Q: The target is a bacterial thymidylate kinase: MPEGVLITFEGIEGAGKTTQIELLVNWLIEHNITHRYFREPGSTALGEKVRELLLNDNHIDIDPVSELFLYLSARSALVHKELKPALADGYLVILDRFTDSTIAYQGYGLGIDIEMVKQACSLASSGLKPDITFLLDISPEDGLSRLSEFDKIESRGLEFLKRVRSGFLRLAEEDKDRIIVIDATQSIETISHIIIDRLSEFKV

The starting binder is a nanobody, numbered sequentially: QVQLQESGGGLVQPGGSLRLSCAASGDISYIDFLGWYRQSPGKQRELVATIGYGGPYGHVYSVKGRFTISRENAKNAWYLQMNSLKPEDTGVYYCHALSSPGGSSWGQGTQVTVSS

Predicted structure:
Amino acid sequence: MPEGVLITFEGIEGAGKTTQIELLVNWLIEHNITHRYFREPGSTALGEKVRELLLNDNHIDIDPVSELFLYLSARSALVHKELKPALADGYLVILDRFTDSTIAYQGYGLGIDIEMVKQACSLASSGLKPDITFLLDISPEDGLSRLSEFDKIESRGLEFLKRVRSGFLRLAEEDKDRIIVIDATQSIETISHIIIDRLSEFKV
Amino acid sequence: QVQLQESGGGLVQPGGSLRLSCAASGDISYIDFLGWYRQSPGKQRELVATIGYGGPYGHVYSVKGRFTISRENAKNAWYLQMNSLKPEDTGVYYCHALSSPGGSSWGQGTQVTVSS
Repeated sequence: MPEGVLITFEGIEGAGKTTQIELLVNWLIEHNITHRYFREPGSTALGEKVRELLLNDNHIDIDPVSELFLYLSARSALVHKELKPALADGYLVILDRFTDSTIAYQGYGLGIDIEMVKQACSLASSGLKPDITFLLDISPEDGLSRLSEFDKIESRGLEFLKRVRSGFLRLAEEDKDRIIVIDATQSIETISHIIIDRLSEFKV
Repeated sequence: QVQLQESGGGLVQPGGSLRLSCAASGDISYIDFLGWYRQSPGKQRELVATIGYGGPYGHVYSVKGRFTISRENAKNAWYLQMNSLKPEDTGVYYCHALSSPGGSSWGQGTQVTVSS
């Protein structure tokens, strides 16, 4: 059986990943393309519990290394229980954040040694790599200005997000064939057309 | 599973307004995005507006500035406020939820008819 395609979306808060995923899903539905959608952390029973621990302000201090391990435990569950089976069944799989997020946030953002983060990610993913990654690139200032006060989740400030953005861009430079950098200040329609045009090259 | 029920459709004159509602039940904690789609006679279903965590993000160009999507968390409800309606807006309007896990869920649709 031909294997499926793993598509990931990456970017800082306010980049518009949510909108672009919805538009892609609409396009897939309109063209009768079978697909699966997942998010990280989350999507499995373990992953949803990890998401609660990481995203709730619940009075638990979580150091950067513990945070990394929590993300990776959720990822390992997702890869084994959902991603690999869906890909083996030939699905087009859309994933909201993956390994690139962990390297950008935990590595470049929080300062954990990049090579150690990459090795830990390789273990958690069992070597699974996305076939294509859409990096929606926007400055932290512009991204935060798009968010309402109810939607601000990241508390570590603009300097942290600048390091994260720089981390994403460095990853894109290291893997230009896989990571497509898209200027997220363009119109919603223009960004969607870029994504769809690029996907047509995968003969999906 | 997530269940969606639309309401608020009807007959309206050009230039008028309608407010569509989408009530969600079931595994609503898994919903990542909600959207409104419409299907005009003889055409394919198209995205009208979408909202995720963080507010509204997109509109189909033809409705830009006339339709507003919003969320009321206390009621697990989402709304499409449609102003300055035109005959071209006639169609069946569907609420859509994209969940993780769970995938796509659709309501049964509500008819909107704009006629002079």

A: All structures and outcomes here are computed predictions, untested by experiment.

Q: What is the predicted effect of the binder changes F33→Y + G54→A on complex formation?

A: It is disfavoured, and the starting design stays. Binder F33 rests against target T18, I21 and Y37, while G54 only grazes target D151. The variant has no reliable pose, so it is unclear whether the added hydroxyl or the added methyl is responsible.

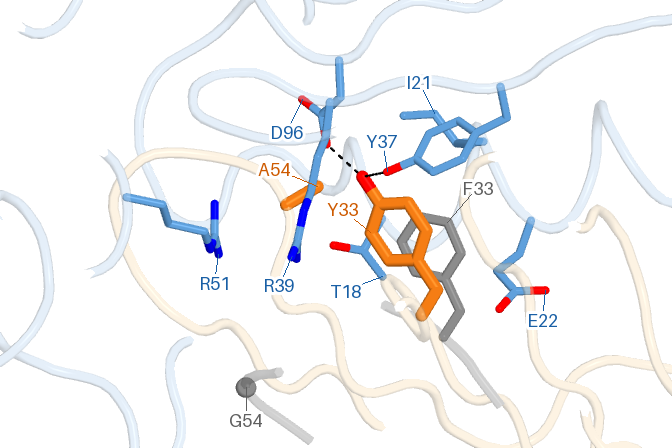
F33→Y + G54→A near target T18, I21 and Y37, with old side chains gray, new ones orange and target residues blue. The close-ups each come from a single predicted structure, whose polar contacts are dashed; some don't hold up in repeat predictions, and the text doesn't count them.

Q: Does the Y53→R + S100→Q + P101→S variant hold the target more tightly?

A: Seemingly not; its predicted grip loosens. In the starting design, binder Y53 in CDR2 lies against target I153. In CDR3, S100 touches target Y37 and hydrogen-bonds to target S43, which P101 also touches. With all three replaced, no dependable pose emerges to explain the loss.

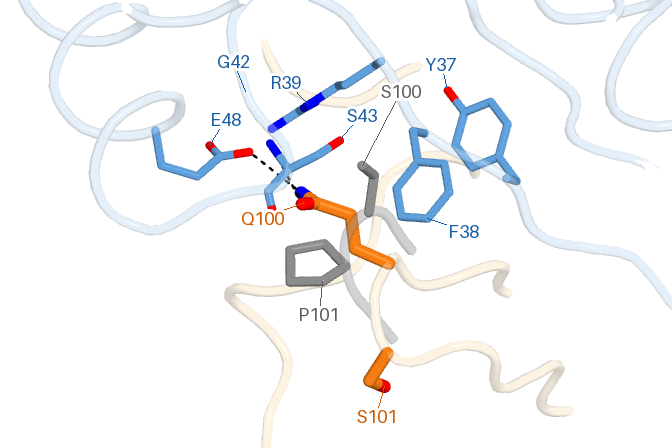
S100→Q + P101→S near target Y37, R39 and S43.

Q: True or false: D32→L would cost the binder some binding.

A: True, binding is predicted to drop. D32 in CDR1 sits against target Y37 and forms a salt bridge with target R39. Leucine is similar in size but uncharged, so losing that pairing is a likely cause, though the variant's pose is too uncertain to confirm it.

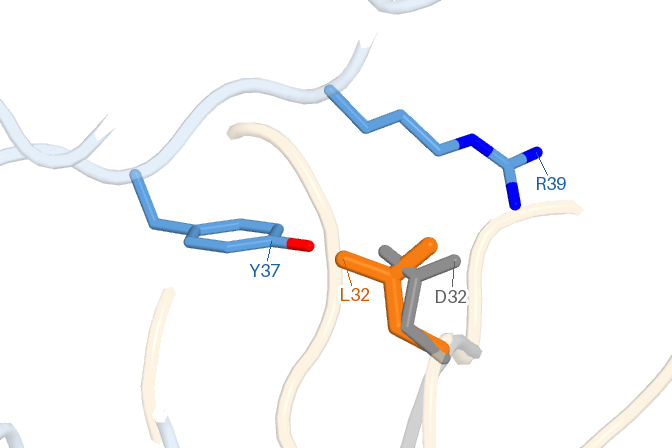
D32→L beside target Y37 and R39.

Q: Can P101→G + S104→H be regarded as beneficial for engaging the target?

A: Yes, it is predicted to help, and becomes the running best. Binder P101 leans on target S43, whereas G101 hydrogen-bonds through its backbone to target R36 and the backbone of target Y37. Glycine offers flexibility and an amide hydrogen that proline lacks, which may suit this target strand. Binder S104 only brushes target V25 and I29, but H104 settles against I29 and hydrogen-bonds to target H35. Either change could contribute.

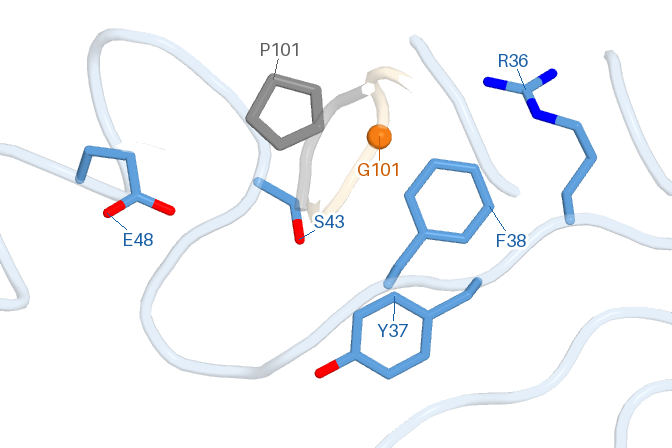
P101→G near target R36, Y37 and S43.

Q: Gain, loss or no change from F33→I + G52→N + Y53→D?

A: A predicted gain, and all three carry forward. Binder I33 keeps phenylalanine's contacts with target T18, I21 and E22 but leaves target Y37. N52 hydrogen-bonds to target T18, which glycine hardly reached. Y53 has no stable partner in the previous best, while D53 forms a salt bridge with target R39. The new polar pairings plausibly help, but the pose also shifts and no change is isolated.

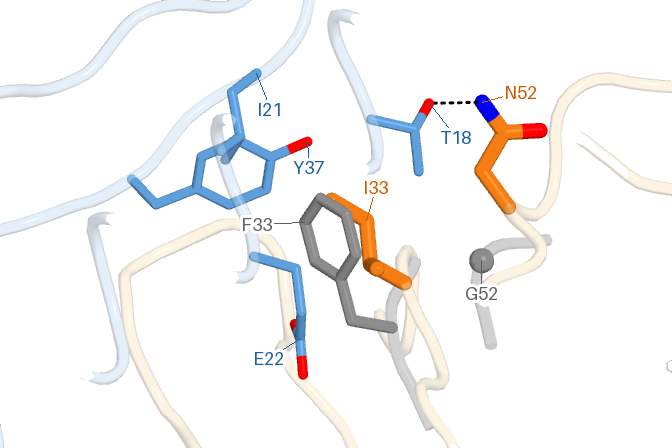
F33→I + G52→N near target T18, I21, E22 and Y37.

Q: How is I33→N + G54→Y + G101→W predicted to affect complex formation?

A: It is strongly disfavoured, with no credible pose. Asparagine puts a polar group where binder I33 meets target T18, I21 and E22. Large rings replace G54, which grazes target R51, and G101, whose backbone bonds to target R36 and Y37. Lost hydrophobic contact and crowding are both possible causes.

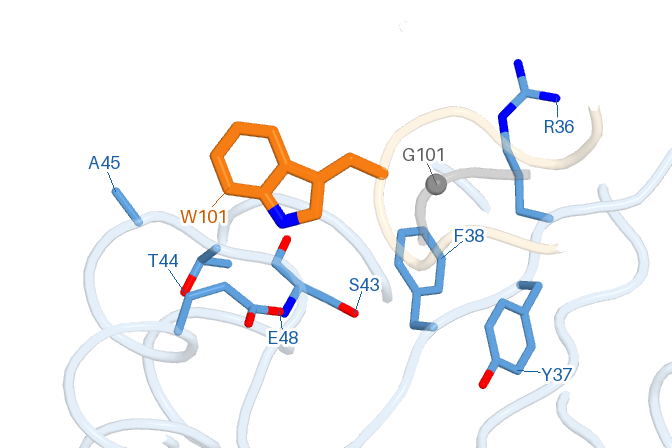
G101→W near target R36, Y37 and F38.

Q: Does D32→L tighten the hold when made on the current running best?

A: Seemingly not; the modelled grip loosens. Leucine still lies against target Y37 and R39, but aspartate's hydrogen bond to Y37 and salt bridge with R39 disappear. Binder Y30 and S100 also lose touch with target S43. Removing a possible repulsion from target D96 apparently does not compensate, which suggests that the carboxylate matters beyond filling space.

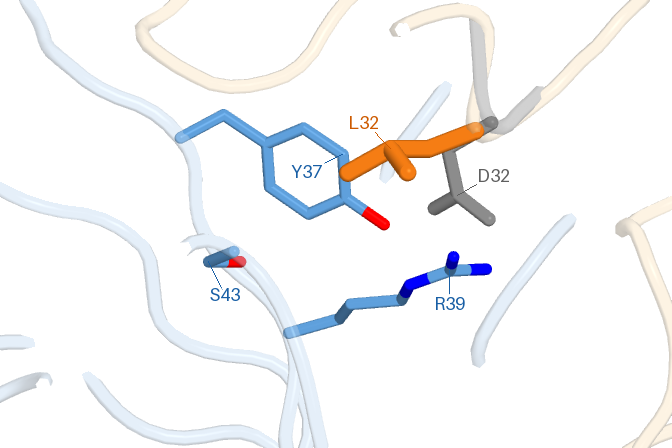
D32→L with target Y37, R39 and S43.

Q: True or false: D32→Y + G35→D + G55→K would cost some binding.

A: True, and the predicted loss is large. Tyrosine removes the charge that pairs binder D32 with target R39. Aspartate brings an acid to binder position 35, where glycine skims the acidic target E22, while G55 has no lasting contact to lose. The first two changes look chemically unfavourable, but without a trustworthy pose that remains inference.

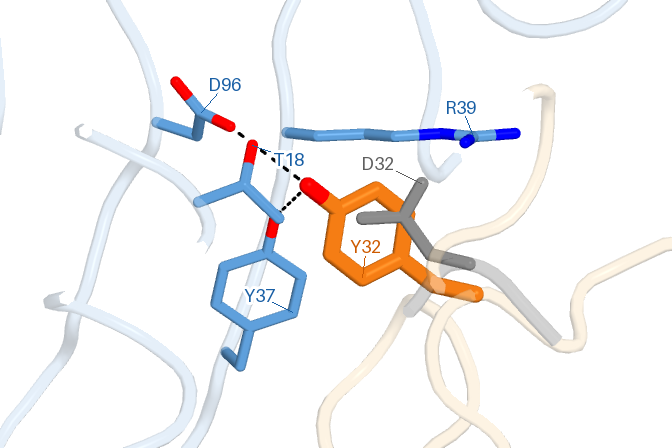
D32→Y near target Y37, R39 and D96.

Q: Is Y57→T beneficial for engaging the target?

A: Yes, by prediction, and it joins the running best. Binder Y57 in CDR2 rests on target E13. The smaller threonine instead touches target T18 and hydrogen-bonds through its backbone to target T19. The pose shifts, and binder D53 gains a salt bridge with target R51, although D32 loses its hydrogen bond to target Y37. The benefit may come from letting the loop settle differently.

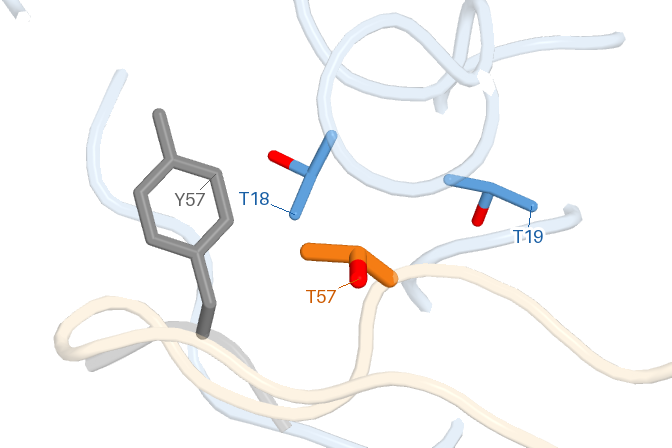
Y57→T beside target T18 and T19, with the old binder laid onto the new pose.

Q: Gain, loss or no change from S29→R + D32→L + G58→D?

A: A predicted loss. Binder position 29 makes no stable contact as either residue, and D58 gives up glycine's faint touch on target T19. L32 again forfeits the salt bridge with target R39, while binder D53 parts from target R51 and T57 from target T18. Since D32→L hurts on its own, it is the leading suspect.

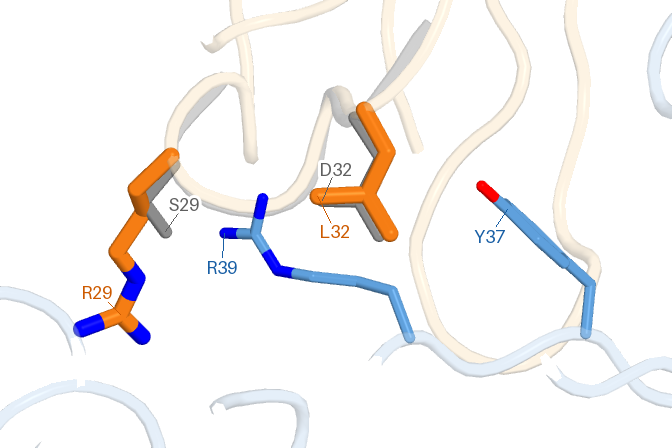
D32→L + S29→R with target Y37 and R39.

Q: What do the predictions say about complex formation with L34→I + P56→D + S100→N?

A: It is favoured, making this the running best. Binder position 34 has no steady partner before or after. P56 scarcely reaches target L147, whereas D56 hydrogen-bonds to target T18 and, through its backbone, to target D151, despite their like charges. N100 keeps serine's hydrogen bond to target S43 and fits more closely against it. Binder D32 also regains its bond to target Y37. These added contacts may together explain the gain.

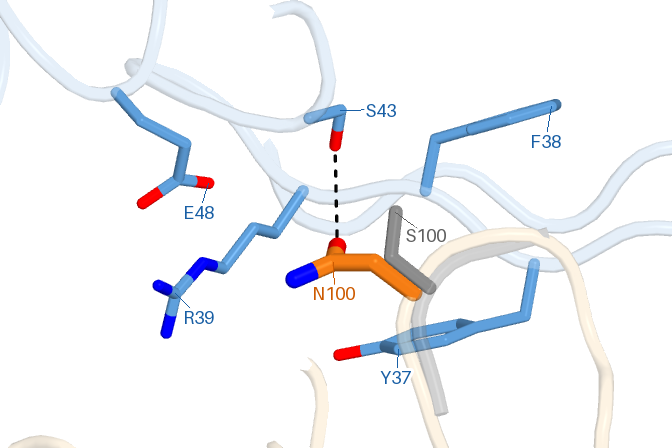
S100→N near target Y37, R39 and S43.

Q: Does the D32→E + G54→A variant hold on more tightly?

A: Seemingly not; its predicted grip stays similar, so the running best is kept. Binder E32 preserves the salt bridge with target R39, though it loses the hydrogen bond to target Y37 and approaches the acidic target E48. A54 merely brushes target R51, much as glycine brushes target F150 and D151. Retaining the charge at position 32 seems to matter more than exact length.

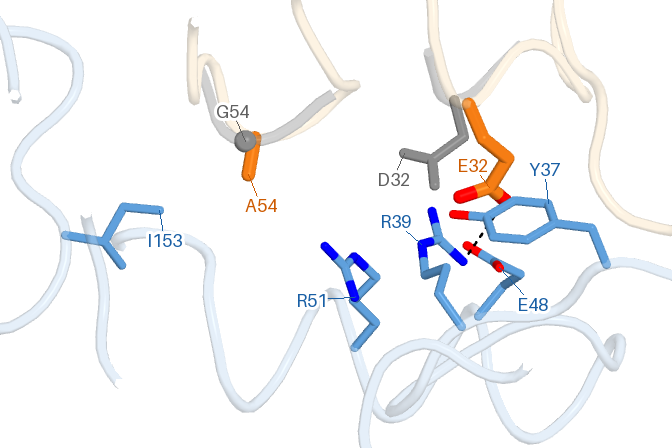
D32→E + G54→A near target Y37, R39, E48 and R51.

Q: True or false: G55→D would cost some binding.

A: False; binding is predicted to be retained, without improvement, and glycine stays. Binder G55 only skims target S148 and D151. Aspartate places a like charge near D151, while binder Y37 gains a hydrogen bond to target N26. Perhaps these offset each other, or this loop position is too loosely engaged to matter.

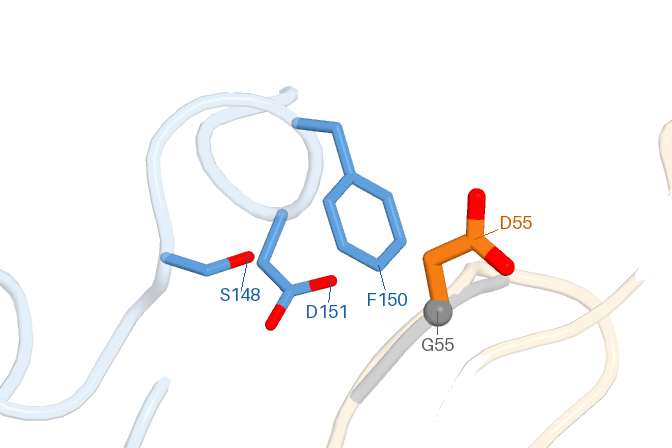
G55→D near target S148, F150 and D151.

Q: Can D56→N + G58→L + L98→I be regarded as beneficial?

A: No, it is predicted to be detrimental. Binder N56 loses aspartate's hydrogen bonds to target T18 and D151. L58 turns a faint touch on target T19 into packing against T19 and I188, and I98 keeps leucine's contacts with target V25 and Y37 while adding E22. The extra packing brings no net benefit, and the lost bonds are only one possible reason.

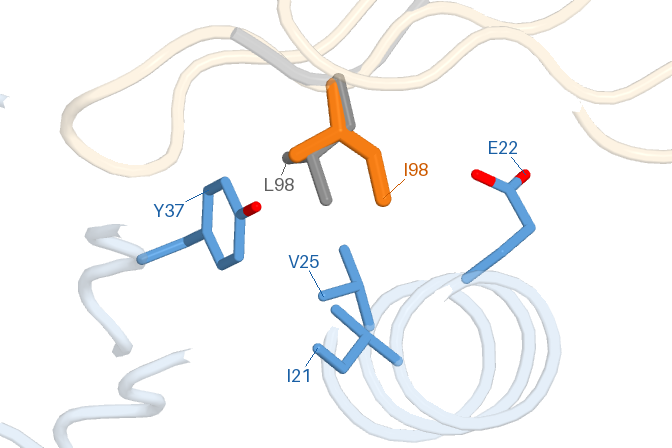
L98→I among target I21, E22, V25 and Y37.

Q: Gain, loss or no change from T50→G?

A: A large predicted loss. Binder T50 in CDR2 hydrogen-bonds to target T19 and nestles against T19 and E22, whereas glycine hardly reaches target T18 and T19. This is the only change, so threonine's hydroxyl and compact bulk appear important against this helix, although glycine may also loosen the binder's own structure.

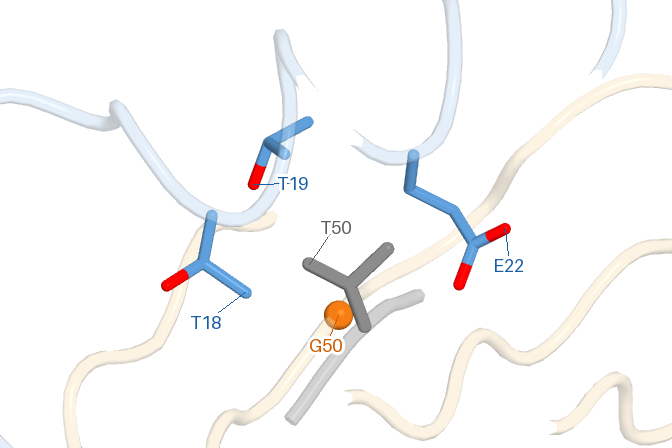
T50→G beside target T18, T19 and E22.

Q: What outcome is predicted for complex formation with D53→E + G54→R + N100→A?

A: It is essentially unaffected, and the running best stands. Binder E53 keeps the salt bridge with target R39 and adds one with R51. R54 reaches further than glycine, touching target L55 and bonding to its backbone, but sits near the positive target R51. A100 trades the hydrogen bond to target S43 for contact with R39. Gains and losses may cancel.

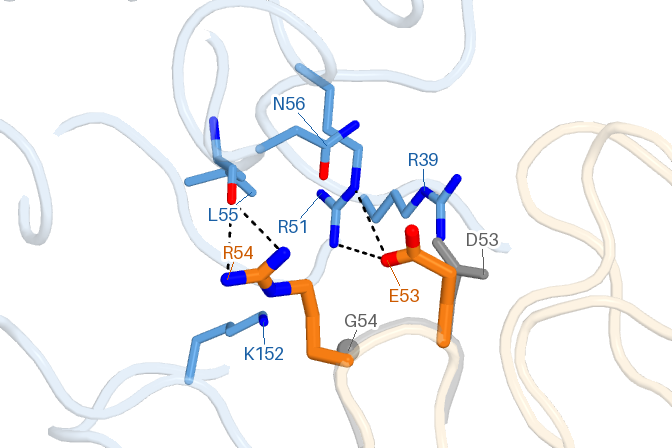
G54→R + D53→E near target R39, R51 and L55.

Q: Does the G54→D + G58→D + N100→D variant grip more tightly?

A: Seemingly not; the modelled hold is similar, so it is not kept. Replacing glycines that make little contact, binder D54 forms a salt bridge with target R51 and D58 hydrogen-bonds to target T19. D100 keeps the bond to target S43 and adds one to its backbone, but lies near the acidic target E48. Binder D56 also loses its bond to target T18, so the new bonds may be paid for elsewhere.

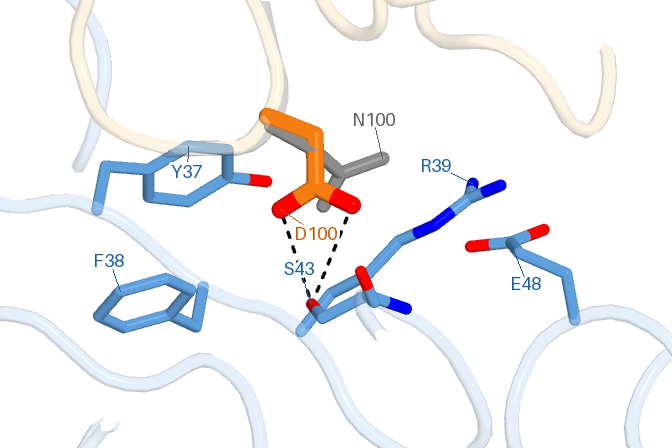
N100→D near target R39, S43 and E48.

Q: True or false: G54→D + D56→R + S99→A would cost some binding.

A: False; predicted binding is about level, and the running best remains. Binder D54 again pairs with target R51. R56 gives up aspartate's bonds to target T18 and D151, instead lying along target E13, D151 and K152 and bonding to the K152 backbone. Binder position 99 only grazes target Y37 either way. Alternative contacts can apparently substitute for those of D56.

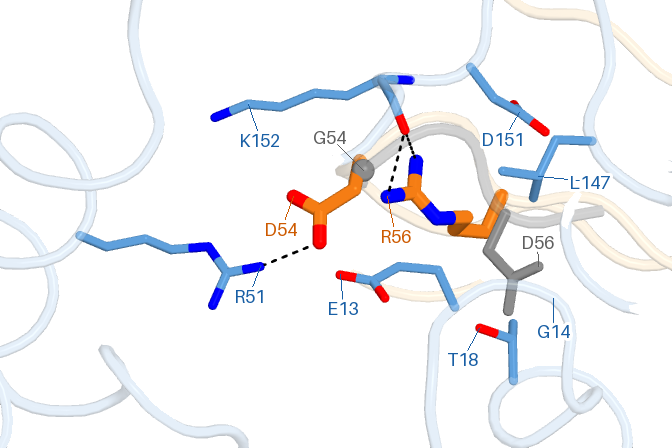
D56→R + G54→D near target T18, R51, D151 and K152.

Q: Which design is best overall?

A: The one carrying F33→I + L34→I + G52→N + Y53→D + P56→D + Y57→T + S100→N + P101→G + S104→H. It is predicted to bind far better than the start, with a confidently modelled interface.

Its sequence is: QVQLQESGGGLVQPGGSLRLSCAASGDISYIDIIGWYRQSPGKQRELVATINDGGDTGHVYSVKGRFTISRENAKNAWYLQMNSLKPEDTGVYYCHALSNGGGHSWGQGTQVTVSS

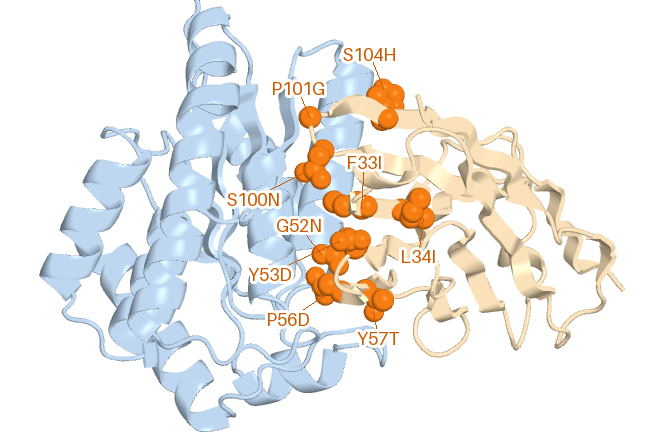
The final complex, with the target pale blue, the binder pale orange and side chains that differ from the start as orange spheres.

Q: What does this target want from a binder?

A: The predictions favour a close fit along the target helix spanning T18 to I29. Binder T50 supplies a small hydrogen-bonding side chain at target T19, and N52 and D56 bond to target T18. Binder Y37 and H96 bond to target E22. Hydrophobic I33, L47 and L98 cover target I21, L23 and V25 respectively, and H104 rests on target I29.

At target R39, they favour acids at binder positions 32 and 53, where glutamate also appears tolerated. They also favour threonine over tyrosine at binder position 57, and designs with G101, whose backbone pairs with that of target Y37.

They disfavour removing the charge at binder position 32 or the side chain at 50. Bulk at 101 and a polar residue at 33 are suspect, though tried only together and with another change. Extra charges at binder positions 54, 55 and 58 bring no predicted gain in the combinations tried, even where they create new bonds.